Researcher: The target is a DUF1330 domain-containing protein: MPLTLCVLLWAVDGQVRSLARYEDEVLALVPRHGGRVLSRVRSMPGEDAARPTEVQVIEMPDDAALAAYMGDPDRVALADLRDRSVARTEIVRVEQVVG

The starting minibinder is: SMSFKEFAKAFAEAVKDFSEEELRVLARFALAFTKGGGDVPESDIEAFYEKIESLKGLYYIMRQYFRDQGLSPEEAHEEALKLIEEAKKKAEEQ

Computed backbone of the complex, before any changes:
């Protein structure tokens, strides 16, 4: 069965646009590994800074595909941009509630 | 301070003489880390190892695991280096 991940991301202070650009680039790589982005949302301006900047729901075929995505050379090439843009990441393995 | 490229180069130098068996153990660590440390089936390790073409990717996965725990780039690098010794030990046990 495929994996479903809920990804919560907090931007470095003042770097919401930079985080968005970084995520645009790396999420474009998800289909390369057989995955898809099911949902991507961003907190509204003025929300409490303790809340995530972005929340994404991503599907991947299996753990090997997820790891290959995480280590994709094009993703890895953006490591310094990630360090400047993303202050915190939480990844939760979830299941869809079909209705 | 050091860039990711400099950290990755230091890691690559530290494992330059690794055998295939030792590299497979590093792949097992990286794959386990994407699961939050859980067990990893051998078939998944083989599939993942066949897809990974560079040490930079393995290093990045391991480094990011520690970064996500709140460690600095320098601290995460040092933790990744400790995994080199664990990989050697694990490979000898097989």
């Amino acid at each position: 069965m495929p994996l479903t991940l809920c990804v919560l991301l907090w931007a470095v202070d003042g770097q919401v646009r930079s985080l968005a650009r970084y995520e645009d680039e790396v999420l474009a790589l998800v289909p390369r590994h057989g995955g898809r982005v099911l949902s991507r949302v961003r907190s509204m301006p003025g929300e409490d800074a303790a809340r995530p900047t972005e929340v994404q729901v991503i599907e991947m075929p299996d753990d090997a595909a997820l790891a290959a995505y995480m280590g994709d050379p094009d993703r890895v090439a953006l490591a310094d941009l990630r360090d400047r843009s993303v202050a915190r990441t939480e990844i939760v393995r979830v299941e869809q509630v079909v209705g | 301070s050091m860039s990711f490229k400099e950290f990755a180069k230091a890691f690559a130098e530290a494992v330059k003489d690794f055998s295939e068996e030792e590299l497979r153990v590093l792949a097992r660590f990286a794959l386990a880390f994407t699961k939050g440390g859980g067990d990893v089936p051998e078939s998944d390790i083989e599939a993942f190892y066949e897809k990974i073409e560079s040490l930079k990717g393995l290093y990045y996965i391991m480094r990011q695991y520690f970064r996500d725990q709140g460690l600095s780039p320098e601290e995460a690098h040092e933790e990744a280096l400790k995994l080199i010794e664990e990989a050697k030990k694990k490979a000898e046990e097989q």

Modeller: Every structure and binding effect here, however plausible, is predicted rather than measured.

Researcher: Evaluate the binder swap T34S: better, worse or equivalent?

Modeller: About equivalent, by prediction, so the starting design remains the incumbent. T34, in binder helix 2, rests against target L66, A67 and M70, with a backbone hydrogen bond to R93. Serine, a methyl group smaller, keeps only the A67 contact, and binder K35 leaves target R93. These losses apparently cost little.

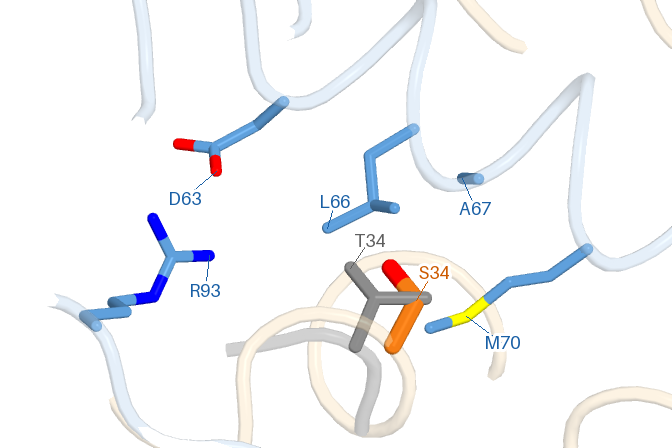
T34S, with the old side chain gray, the new one orange, and target L66, A67, M70 and R93 blue. Throughout, dashed lines are the polar contacts of just the one model drawn; the discussion ignores those that don't recur across predictions.

Researcher: Would Q64R+P73K bind any differently from the incumbent?

Modeller: Yes, far more weakly, the prediction says. Q64 in binder helix 4 grazes target R82 and D83, while P73 in binder helix 5 grazes that same aspartate. The candidate has no reliable bound arrangement, and this pair alone cannot show which swap is responsible.

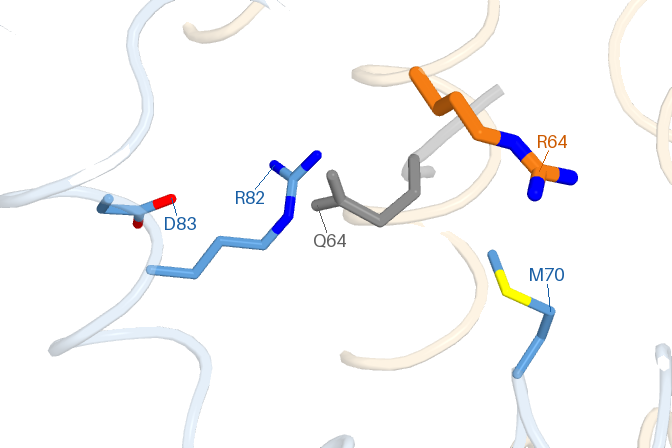
Q64R with target M70, R82 and D83.

Researcher: D44N: keep or toss, binding-wise?

Modeller: Toss; predicted binding worsens sharply. D44, in binder helix 3, lies near target D63. Neutral asparagine might be expected to relieve repulsion between the two acids, yet the candidate finds no convincing fit. The contacts don't explain this.

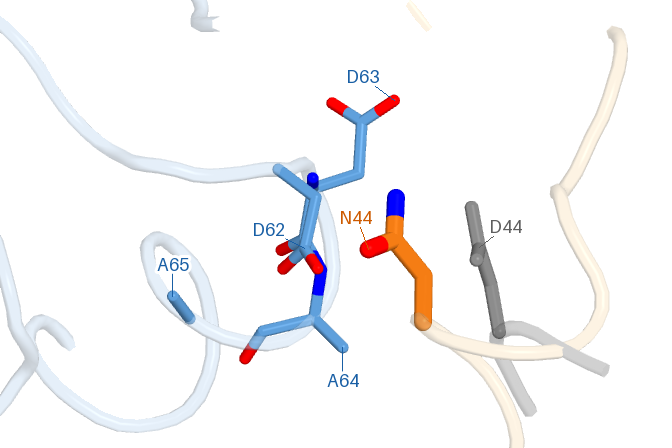
D44N overlaid on the earlier pose, beside target D62, D63 and A64.

Researcher: Could F48P+I52K weaken the interaction?

Modeller: Yes, it is expected to weaken it greatly. F48 in binder helix 3 covers target A64 and A67, while the binder's loop residue I52 makes no lasting contact. Docking becomes uncertain. Proline removes the aromatic ring and may disrupt the helix, though the lysine could contribute too.

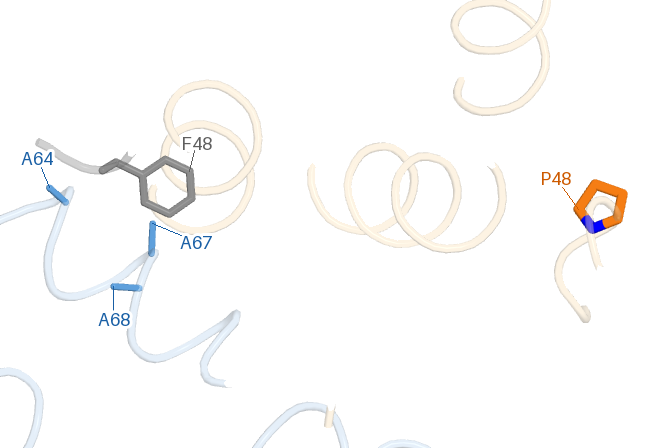
F48P overlaid on the earlier pose, beside target A64, A67 and A68.

Researcher: What's the binding verdict on A47E?

Modeller: Unfavorable: much weaker computed binding. A47 in binder helix 3 only brushes target A64, and with glutamate no dependable complex emerges. A longer, charged side chain may fit poorly so near the target helix.

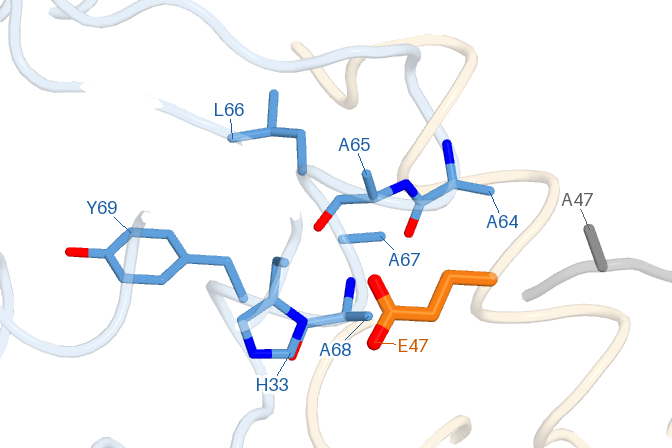
A47E overlaid on the earlier pose, near target H33, A64 and A68.

Researcher: Evaluate R67E: better, worse or equivalent?

Modeller: A far worse binder, as modelled. R67 in binder helix 4 forms a salt bridge with target D83. The candidate cannot be placed with confidence, plausibly because reversing the charge turns attraction into repulsion.

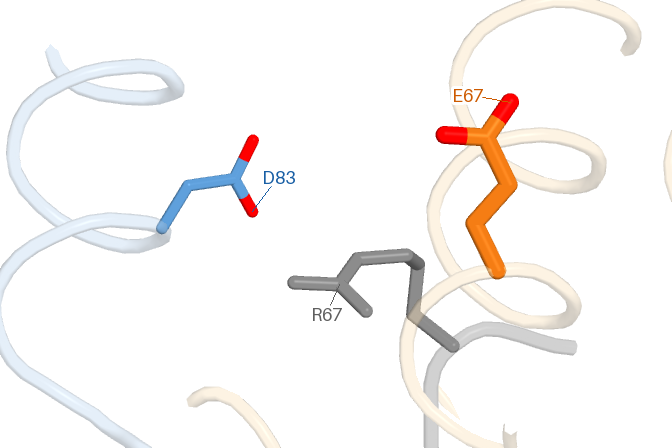
R67E overlaid on the earlier pose, beside target D83.

Researcher: Would I61A change how the binder holds the target?

Modeller: Yes, the predicted hold is much weaker. I61 in binder helix 4 nestles against target A67, M70 and G71. Alanine probably cannot reach across this nonpolar patch, and no clear binding mode remains.

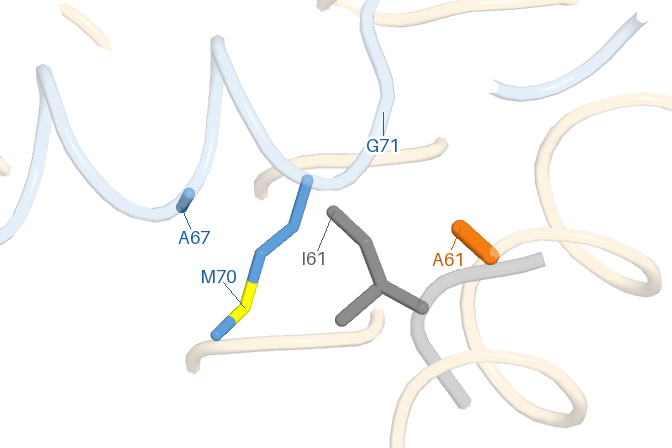
I61A overlaid on the earlier pose, beside target A67, M70 and G71.

Researcher: P73K alone: keep or toss?

Modeller: Keep; predicted binding improves, making this the incumbent. Where proline only skims target D83, lysine lies against it, probably helped by its reach and positive charge. Binder K56 loses its packing with target V76. The earlier pair's setback now points to Q64R, alone or in combination.

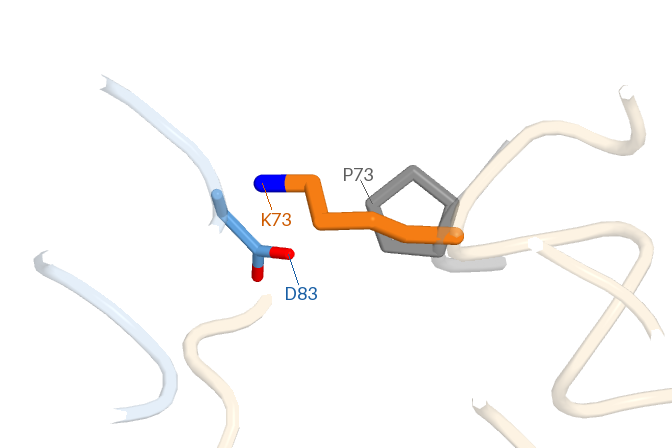
P73K with target D83.

Researcher: Could M2E+T34V weaken the interaction?

Modeller: Unlikely; it is predicted to strengthen it, and both swaps join the incumbent. Valine replaces threonine's hydroxyl with a methyl, which may suit this nonpolar spot. It retains target A67, M70 and the backbone bond to R93, and picks up L66, which threonine no longer reaches in the P73K design. In binder helix 1, M2 has no consistent contact, whereas E2 brushes target D80. The backbone hydrogen bond to D80 passes from binder F4 to S1. Neither swap can take sole credit.

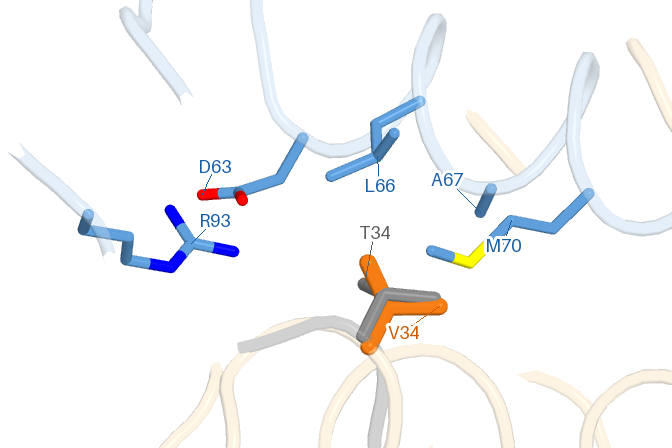
T34V with target L66, A67, M70 and R93.

Researcher: What's the binding verdict on G57M+I61M?

Modeller: Unfavorable: far weaker predicted binding, with no trustworthy placement. In binder helix 4, G57 skims target G71 and V76, next to the patch that binder I61 covers. Methionine may crowd the glycine's space or fit less well than branched isoleucine; the effects cannot be separated.

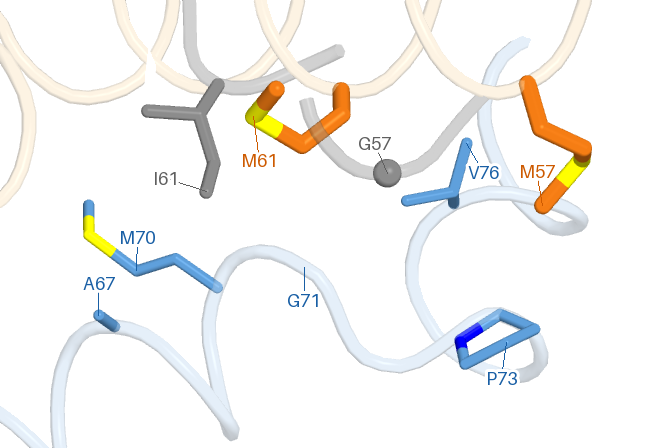
G57M+I61M with target A67, M70, G71 and V76.

Researcher: Evaluate L31I+K51E: better, worse or equivalent?

Modeller: Much worse, by prediction. L31 in binder helix 2 touches target D63, and K51 in binder helix 3 lies along target A64 and A68. The candidate's position is unresolved. Altered branching or added negative charge near an acidic target could be responsible.

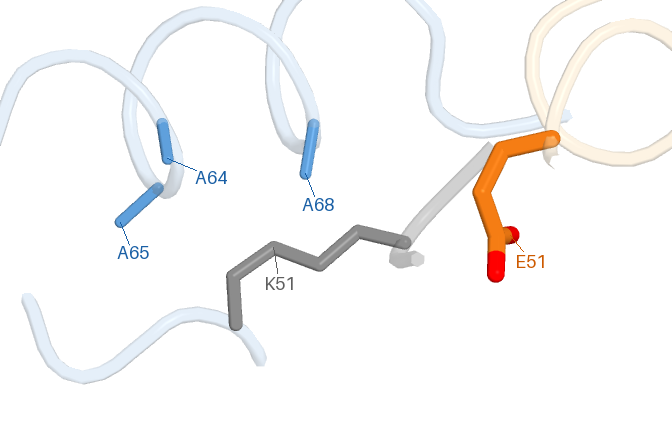
K51E overlaid on the earlier pose, beside target A64, A65 and A68.

Researcher: Would K51L+K56E bind any differently from the incumbent?

Modeller: Yes, far more weakly in the model, without a settled fit. One lysine being replaced covers target A64 and A68; the other, K56 in binder helix 4, just reaches target V76. Losing both positive charges may matter more than those contacts suggest.

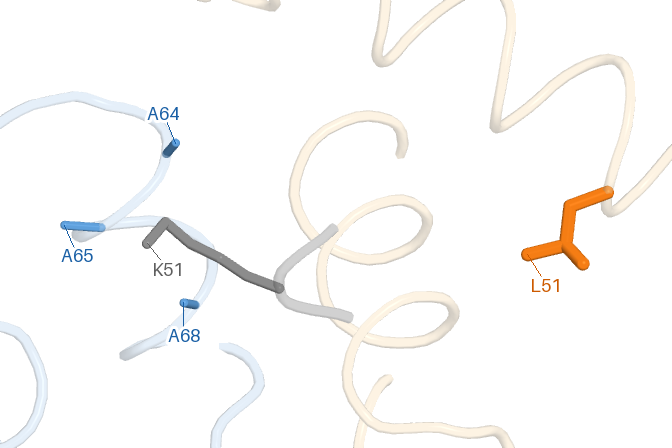
K51L overlaid on the earlier pose, beside target A64, A65 and A68.

Researcher: S1Y: keep or toss?

Modeller: Toss; modelled binding worsens. S1, at the binder's amino terminus, sits against target D80 and makes a backbone hydrogen bond to it. Tyrosine holds no stable contact, perhaps being too bulky to settle there. Binder F4 regains the bond to D80, but binder K51 loses target A64.

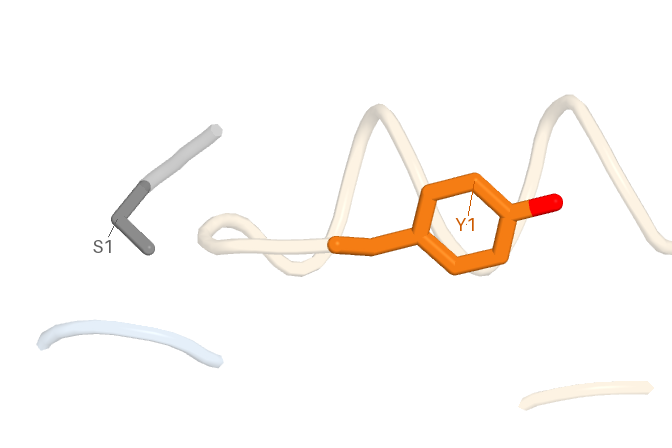
S1Y, with the old binder overlaid on the new pose and no target residue near enough to draw.

Researcher: Could K35W+F48I weaken the interaction?

Modeller: Yes, weakening is predicted. K35 in binder helix 2 has a salt bridge with target D63. Tryptophan substitutes a hydrogen bond and spreads over target D63, L66, A67 and M70. Binder I48 touches target D63 and A67 instead of A64 and A67. Elsewhere, binder L31 and V34 lose target D63 and L66 respectively, binder K56 regains target V76, and the bond to target D80 moves from binder S1 to F4. The new packing may not repay losing the salt bridge or the phenyl ring.

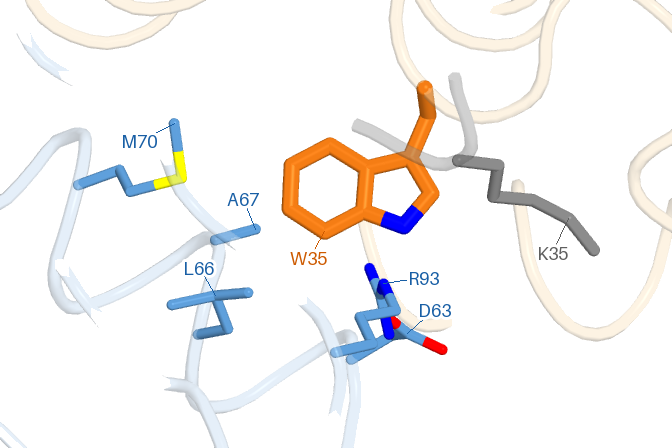
K35W with target D63, L66, A67 and M70, the old binder overlaid on the new pose.

Researcher: What's the binding verdict on K51F?

Modeller: Unfavorable: expected binding falls steeply, and no credible complex forms. Target A64 and A68 might seem to invite a hydrophobic partner, yet this lone swap suggests otherwise. Lysine's charge or flexibility probably matters, which also fits the glutamate and leucine candidates.

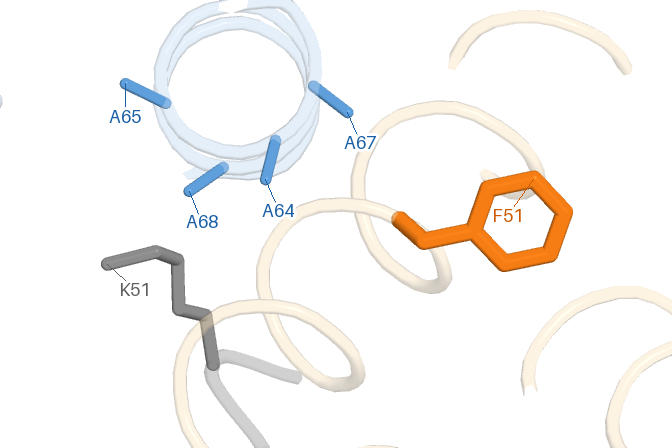
K51F overlaid on the earlier pose, beside target A64, A67 and A68.

Researcher: Evaluate S54T+R63Y: better, worse or equivalent?

Modeller: A better predicted binder, and the new incumbent. Binder loop residue S54 has no regular contact, while T54 brushes target P73. In binder helix 4, tyrosine gives up R63's salt bridge to target D83 and finds no steady partner. However, binder Q64 now packs against target R82, and binder D68 forms a salt bridge with it. Those gains may outweigh binder K73's lost packing with target D83 and binder E53's approach to the like-charged target D72. Which swap drives this is unclear.

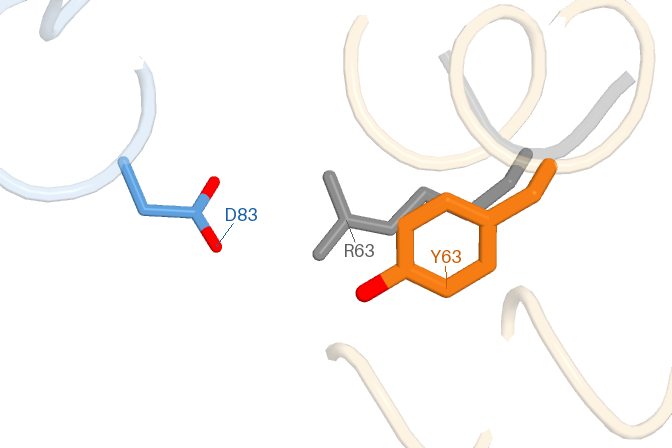
R63Y with target D83.

Researcher: Would F48Y+Y60F bind any differently from the incumbent?

Modeller: Yes, much more weakly, as computed. The binder shifts, and Y48 loses phenylalanine's hold on target A64 and A67. In binder helix 4, Y60 covers target V76 and A79, but F60 keeps only V76. Binder L31, V34 and K51 also lose target D63, A67 and A64 respectively. An added hydroxyl may suit the alanine surface poorly, though removing the other could also matter.

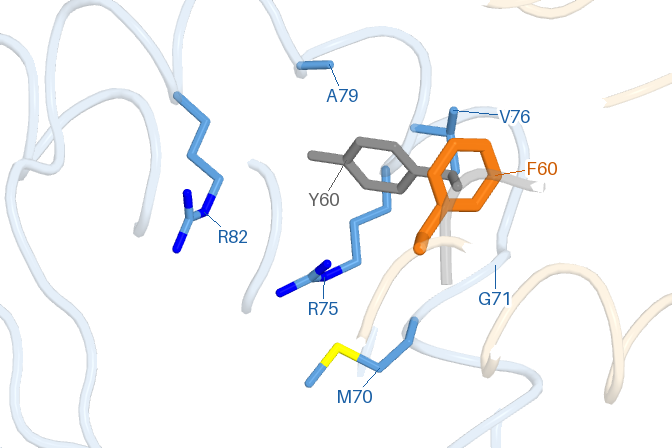
Y60F with target M70, V76, A79 and R82.

Researcher: F4L+I61P: keep or toss?

Modeller: Toss; predicted binding is far worse, with no well-defined docking. F4 in binder helix 1 covers target V76 and A79, and leucine offers less surface. Proline may distort binder helix 4 where isoleucine meets target A67, M70 and G71. Either could do the damage.

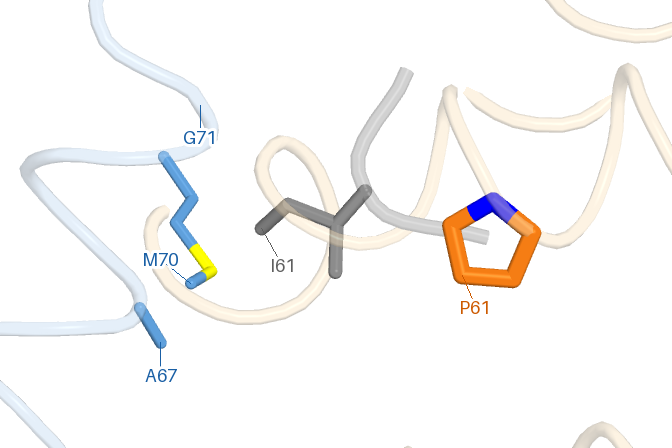
I61P overlaid on the earlier pose, beside target A67, M70 and G71.

Researcher: Which design is best overall?

Modeller: The incumbent carrying M2E+T34V+S54T+R63Y+P73K. It has a confidently modelled interface and is predicted to bind far better than the start: SESFKEFAKAFAEAVKDFSEEELRVLARFALAFVKGGGDVPESDIEAFYEKIETLKGLYYIMYQYFRDQGLSKEEAHEEALKLIEEAKKKAEEQ

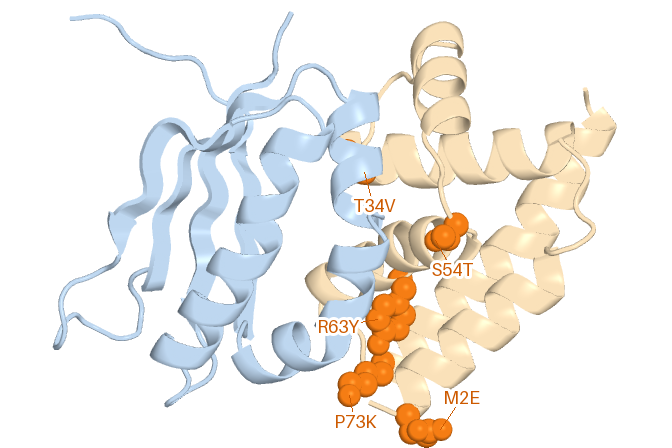
The final complex, with the target pale blue, the binder pale orange and side chains that differ from the start as orange spheres.

Researcher: What does this target want from a binder?

Modeller: The predictions favor nonpolar cover for its helices: branched binder V34 and I61 around target A67 and M70, binder F48 on target A64 and A67, and aromatic binder F4 and Y60 on target V76 and A79.

Around that core, they favor complementary charges. In the final model, binder K35 pairs with target D63, binder R67 and K73 with target D83, and binder D68 with target R82. They also prefer lysine at binder position 51, small residues at 1 and 47, and, for unclear reasons, aspartate at 44.

They disfavor shrinking binder I61 or reversing R67's charge and, less certainly, arginine at binder position 64 or proline within the contacting helices. More contacts alone do not ensure better predicted binding.